# Designing a minibinder for a bacterial 4Fe-4S ferredoxin-type domain-containing protein

Target sequence: MAHRFDEGSPMRVAIKLDENLCKGCMLCVEFCPKDVFESTDRLNQKGYFLPQVAHPDRCTGCMLCEHLCPDMAIEVVVQRVSRRP

Starting binder sequence: PPSYHLDDATAARALNRLVDRFERQPPEFAEEYEIYARKRLRFIGRARGLPERVRRFIRENAGLSGMAQMRLFRRELGASAWARAINAALNP

The two are predicted to dock like this:
């Protein structure tokens, strides 16, 4: 039975920002412990400035941004490396 | 572009989600939680118009870990003080 995890095994983390829900508070930019997000000058359809996922490679999957977001605009998906059966 | 204002009810809901997460901190993310807590405290500490209770709290407890300060903040000052501090920092 193969171990799914050992030292150095990659985990893939995907961060999805729903640009339609986001209202541009930038708290994710301020509070991310790994500085994954940055502010931008880009506006969504409602006229709010958007953050961006600028450094996805820094993310460790802690989920704090997902729990923080007052507008529920951030989803963090953690995928362990898995083999096909 | 419109300014974001975090109303008290929305702030309270977001804080409650975070408090539940802090109480069940996953051990593999202890460093992230500590950095996050320190960033939150520094962020609200920069606010103009911060209530003196909150400013004094931050000053008097700066020697504690960020996580210890956040737990103590909730116990001593409550969710409404947190919401006001966040709004003050967002809307200087």
């Amino acid at each position: 039975m193969a171990h799914r995890f050992d030292e150095g095994s990659p985990m893939r983390v995907a961060i999805k920002l729903d640009e339609n829900l986001c209202k541009g508070c930038m708290l994710c930019v301020e509070f991310c412990p790994k500085d994954v997000f940055e502010s931008t000058d880009r506006l969504n359809q409602k006229g709010y400035f958007l953050p961006q996922v600028a450094h996805p490679d820094r993310c460790t999957g802690c989920m704090l941004c997902e729990h923080l977001c007052p507008d529920m605009a951030i989803e963090v998906v953690v995928q362990r490396v898995s083999r096909r059966p | 572009p419109p300014s974001y204002h975090l109303d008290d009810a929305t702030a309270a809901r977001a804080l409650n989600r975070l408090v539940d997460r802090f109480e069940r901190q996953p051990p593999e993310f202890a460093e992230e939680y500590e950095i996050y807590a320190r960033k939150r405290l520094r962020f609200i500490g920069r606010a103009r118009g911060l209530p003196e209770r909150v400013r004094r709290f931050i000053r008097e407890n700066a020697g504690l870990s960020g996580m210890a300060q956040m737990r103590l903040f909730r116990r001593e000052l409550g969710a409404s003080a947190w919401a006001r501090a966040i709004n003050a920092a967002l809307n200087p």

All structures and outcomes here are computed predictions rather than measurements, and real binding may differ.

## 1. F43H

Does F43H, in helix 2 of the binder, reduce affinity for the target?

Prediction: Yes, affinity seems to fall sharply.

In the starting design, F43 rests against the target's L27, E30 and F31. With histidine there, the binder cannot be placed on the target with confidence. A smaller, more polar ring probably suits this largely hydrophobic patch poorly. The starting design remains the current lead.

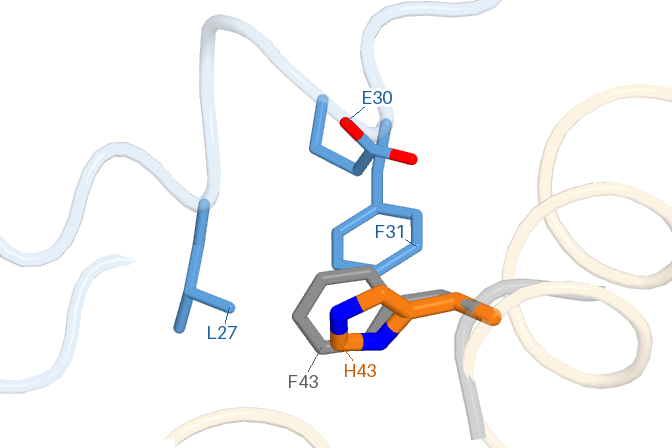
F43H beside target L27, E30 and F31, with the old side chain in gray, the new one in orange and target residues in blue. Throughout, dashed lines are the polar contacts of just the one model drawn; a bond that most other predictions lack is treated as absent in the text.

## 2. P2I

What consequence does P2I, in the binder's N-terminal loop, have for binding?

Prediction: Binding becomes weaker.

Like proline, isoleucine touches target G47 and Y48, and its backbone NH, which proline lacks, allows a hydrogen bond to the G47 backbone. Elsewhere, binder E31 gains a salt bridge to target K34, while binder Y36 loses touch with target L68. These mixed changes do not clearly explain the decline.

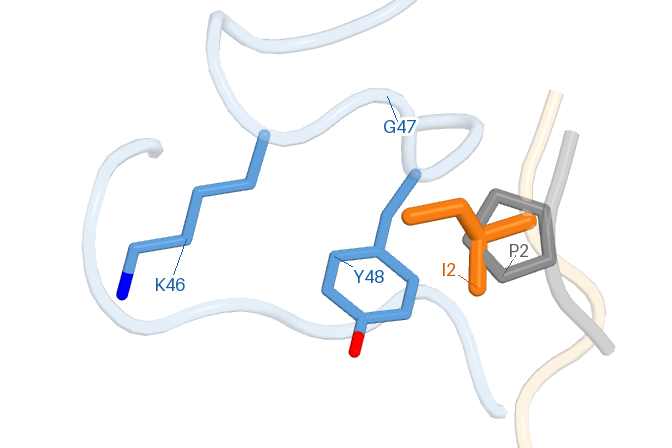
P2I beside target K46, G47 and Y48.

## 3. E32K

Does E32K, in helix 2, disrupt the binder's association with the target?

Prediction: Yes, association is severely disrupted.

Binder E32 lies against target P33, K34 and C62 and hydrogen-bonds to T60. The lysine variant yields no reliable bound arrangement. Reversing the charge next to the target's K34 plausibly turns attraction into repulsion.

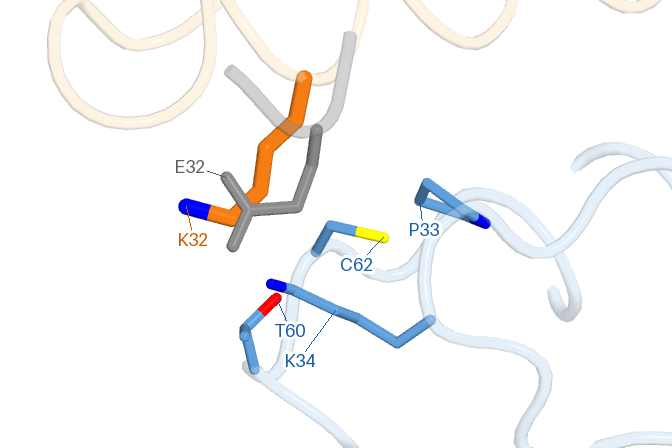
E32K beside target P33, K34, T60 and C62.

## 4. R21H

Might the R21H variant, altered in helix 1, be expected to bind the target more poorly?

Prediction: Yes, much poorer binding is expected.

Binder R21 leans on target H67. Histidine keeps that contact and adds hydrogen bonds to H67 and the backbone of target C62, which binder Y33 now bonds to as well. The contacts do not explain the loss, though arginine's reach or positive charge may matter.

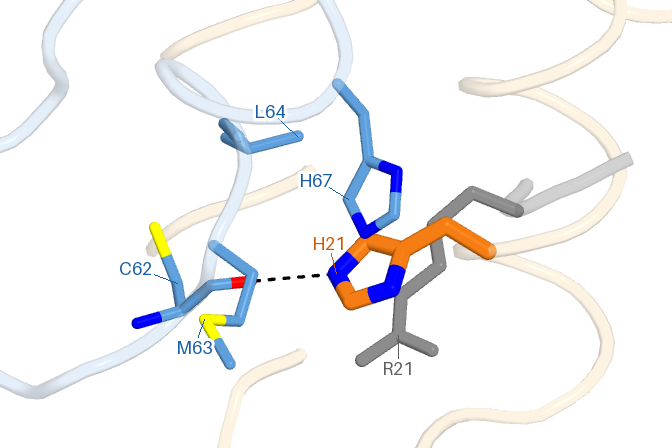
R21H beside target C62, M63, L64 and H67.

## 5. Y36F

Does Y36F, in helix 2, reduce the binder's affinity for the target?

Prediction: No, affinity seems to increase.

Both rings nestle against target F31, L64 and L68. Tyrosine's hydroxyl has no hydrogen-bond partner on the target, so removing it probably avoids the cost of burying a polar group among hydrophobic side chains. Y36F is carried forward as the current lead.

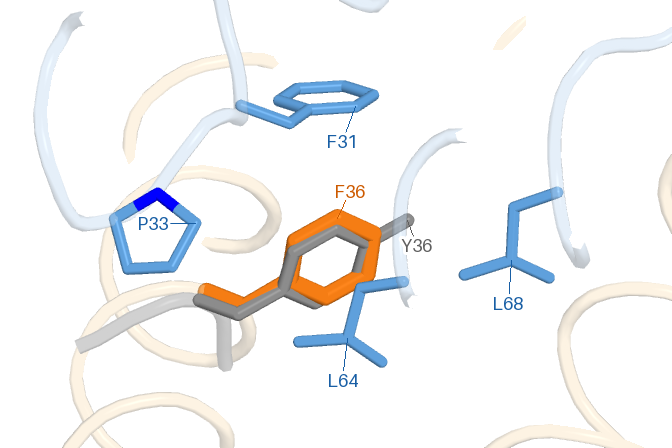
Y36F beside target F31, P33, L64 and L68.

## 6. R21F

What does R21F, in helix 1, do to the binding of the current lead?

Prediction: Binding becomes far weaker.

Phenylalanine keeps arginine's contact with target H67 and also reaches M63 and L64, while binder P2 slips off target G47. As with histidine, a ring touches more of the target yet fares badly, which suggests that a long, flexible, charged side chain suits this position.

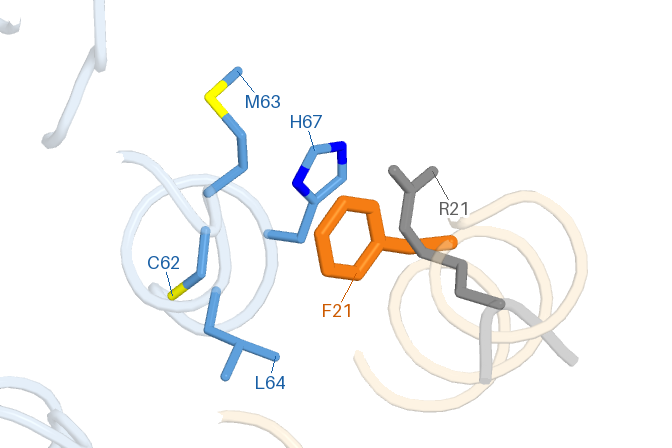
R21F beside target C62, M63, L64 and H67.

## 7. F36V

Does F36V, in helix 2, disrupt the binder's association with the target?

Prediction: Yes, association is strongly disrupted.

Valine still meets target F31, L64 and L68 and also touches P33, and binder Y33 gains a hydrogen bond to the backbone of target C62. Touching the same residues need not mean filling the same space, however. Valine is small and branches close to the backbone, so it probably fits more loosely and supports the helix less well.

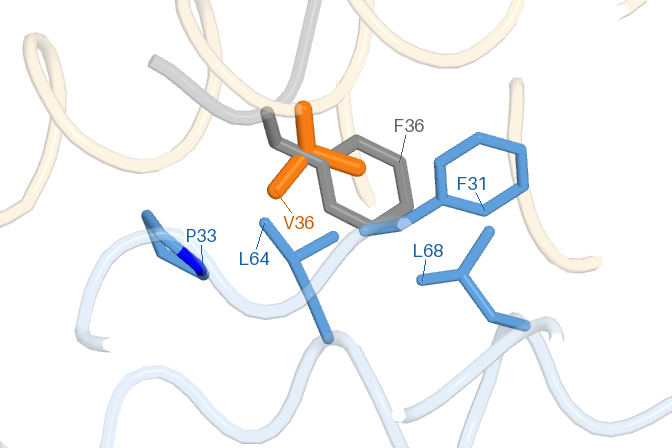
F36V beside target F31, P33, L64 and L68.

## 8. Y4I

Might the Y4I variant, altered in the N-terminal loop, bind the target more poorly?

Prediction: Yes, it should bind far more poorly.

In the current lead, Y4 lies across target K23, C25, P70 and D71 and hydrogen-bonds to D71. Isoleucine instead touches target G24, C25 and Y48, and binder P2 loses contact with target G47. The tyrosine's ring and hydroxyl appear to anchor this loop in a way that a short aliphatic side chain cannot.

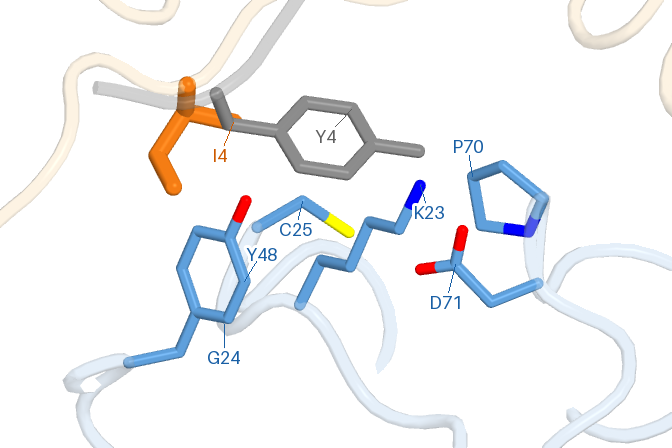
Y4I beside target K23, G24, C25, Y48, P70 and D71.

## 9. R40L

Does R40L, in helix 2, lower the binder's affinity for the target?

Prediction: Yes, affinity seems to decrease.

Arginine and leucine both contact target F31, but in the variant binder Y4 no longer touches target P70. Although leucine is hydrophobic, its branched shape may settle against the F31 ring less comfortably than arginine's flexible chain.

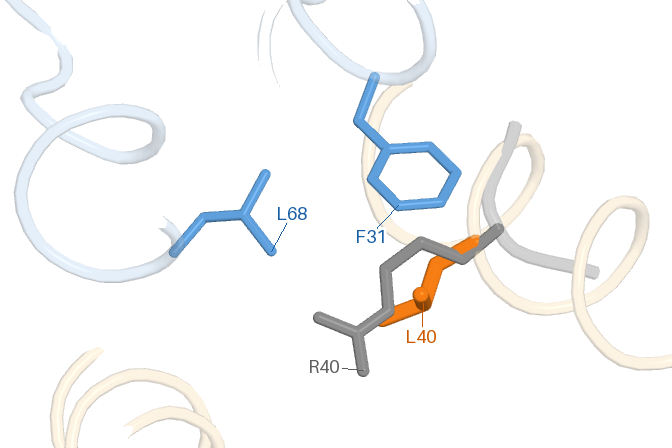
R40L beside target F31 and L68.

## 10. F36L

What consequence does F36L, in the binder's helix 2, have for binding?

Prediction: Binding becomes much weaker.

Leucine retains target F31 and L64 and picks up P33, but no longer reaches L68. Target P70 also trades its contact with binder Y4 for one with A14. Together with the valine result, this suggests that position 36 needs the size and flat face of an aromatic ring.

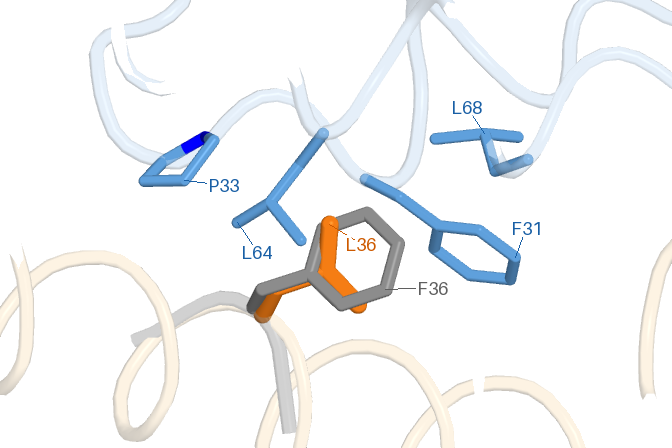
F36L beside target F31, P33, L64 and L68.

## 11. R46Y

Does R46Y, in helix 2, disrupt the binder's association with the target?

Prediction: Yes, association is impaired.

Binder R46 forms a salt bridge with target E30, whereas the uncharged tyrosine finds no lasting partner. Elsewhere, binder Y33 gains a hydrogen bond to the backbone of target C62, and binder Y4 parts from target P70. Losing the positive charge near E30 is a likely cause of the decline.

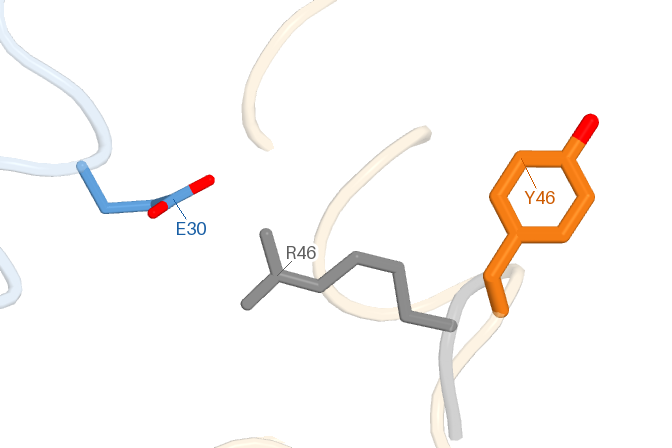
R46Y beside target E30.

## 12. Y4M

Would the Y4M variant, altered in the N-terminal loop, be expected to bind less well?

Prediction: Yes, poorer binding is expected.

Of tyrosine's contacts with target K23, C25, P70 and D71, methionine keeps only C25, and binder P2 again loses target G47. Neither methionine nor isoleucine replaces the hydrogen bond to D71, which supports the idea that hydrophobicity alone is not enough here.

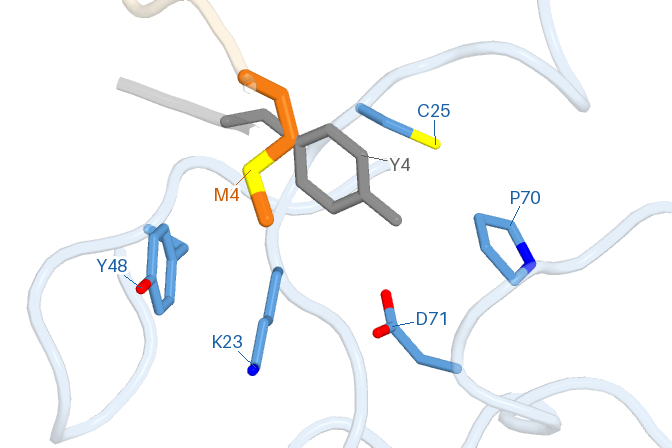
Y4M beside target K23, C25, Y48, P70 and D71.

## 13. F29Y

Does F29Y, in the loop before helix 2, reduce the binder's affinity for the target?

Prediction: Yes, affinity appears to drop.

Either ring covers target T60, G61 and C62, and tyrosine adds hydrogen bonds to the backbone of T60 and G61. The contacts alone do not account for the result. Perhaps the new bonds fail to repay the cost of stripping water from the hydroxyl.

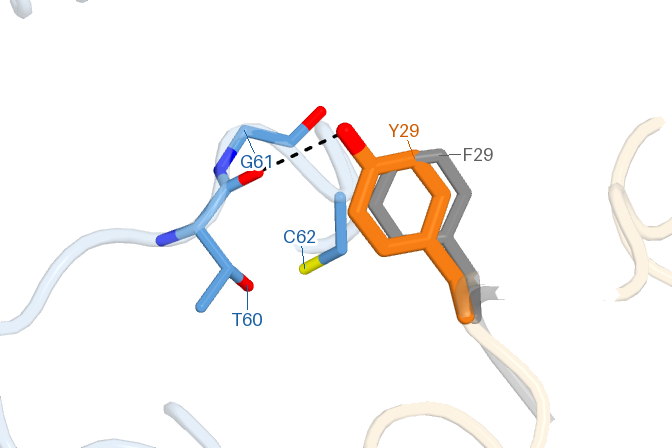
F29Y beside target T60, G61 and C62.

## 14. R17A

How does R17A, in the binder's helix 1, affect binding?

Prediction: Binding becomes weaker.

Binder R17 lies along target H67 and hydrogen-bonds to its backbone. Alanine loses both interactions and only grazes target L68. The position seems to need a long side chain that can deliver a hydrogen-bond donor to the target's backbone.

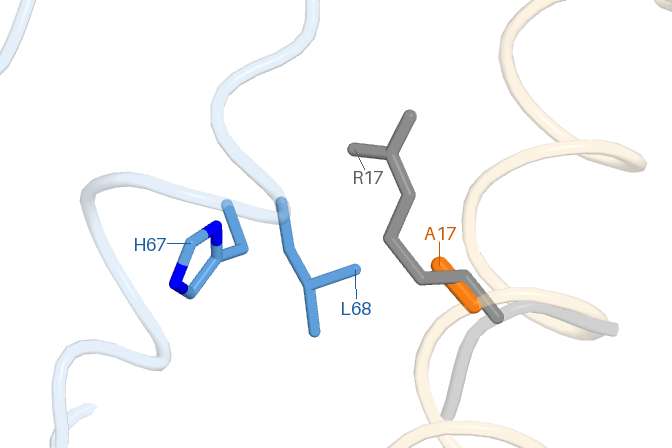
R17A beside target H67 and L68.

## 15. R40M

Does R40M, in helix 2, disrupt the binder's association with the target?

Prediction: No, association is promoted.

Methionine contacts target F31, just as arginine and leucine do, so the partner alone does not explain the difference. It may combine arginine's unbranched flexibility with an uncharged, sulfur-containing end that sits well against an aromatic ring. R40M is kept, making Y36F+R40M the current lead.

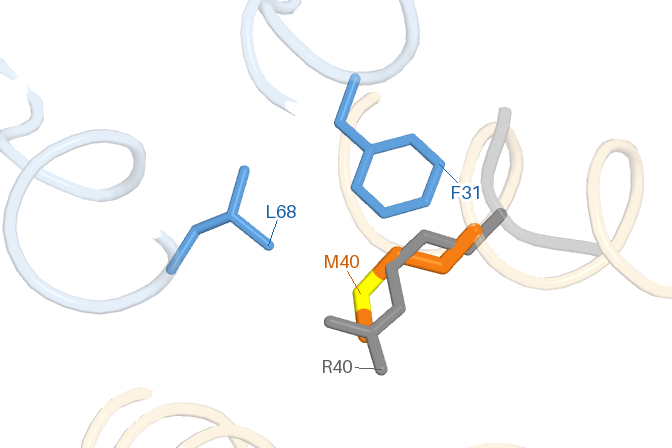
R40M beside target F31 and L68.

## 16. E32D

Might the E32D variant, altered in helix 2, be expected to bind the target more poorly?

Prediction: No, binding should be similar.

The shorter aspartate keeps the contact with target P33 and the hydrogen bond to T60. It gives up glutamate's close fit against target K34 and C62 but forms a salt bridge with K34. Set beside E32K, this suggests that negative charge matters more than length. The mutation is not carried forward.

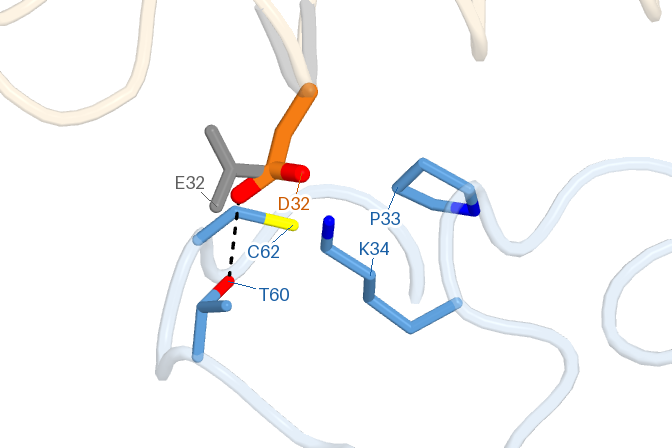
E32D beside target P33, K34, T60 and C62.

## What this target wants from a binder

The best design overall is Y36F+R40M, which is predicted to bind far better than the starting design.

Final binder sequence: PPSYHLDDATAARALNRLVDRFERQPPEFAEEYEIFARKMLRFIGRARGLPERVRRFIRENAGLSGMAQMRLFRRELGASAWARAINAALNP

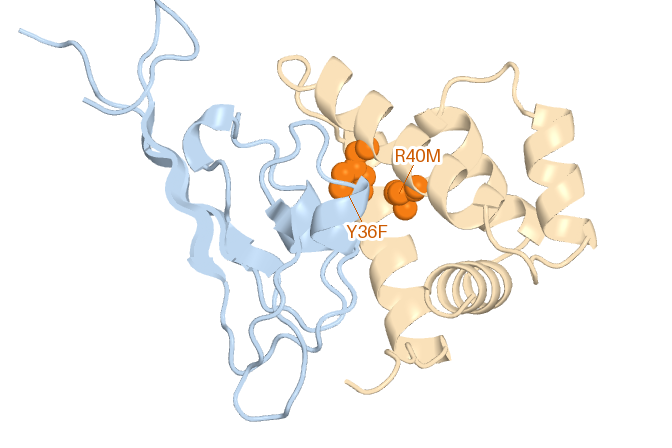
The final complex, with the target in pale blue, the binder in pale orange and the side chains changed by Y36F+R40M as orange spheres.

The predictions favor a nonpolar face on binder helix 2 against target L27, F31, L64 and L68, with phenylalanine at positions 36 and 43 and a flexible methionine at 40. They disfavor smaller aliphatic residues at 36, leucine at 40 and histidine at 43.

Around that core, they favor an acidic binder residue at 32 near target K34 and T60, and arginines at 17 and 21 beside target H67. Arginine also beats tyrosine at binder position 46, although its salt bridge to target E30 is not seen in the final model. In the binder's loops, the preferred residues are proline at 2, tyrosine at 4 to reach target D71, and phenylalanine at 29 over target T60 to C62.

Finally, the predictions argue against reversing the charge at 32 and against judging a mutation by the hydrogen bonds it adds: P2I, R21H and F29Y all gain them, yet all are expected to bind more weakly.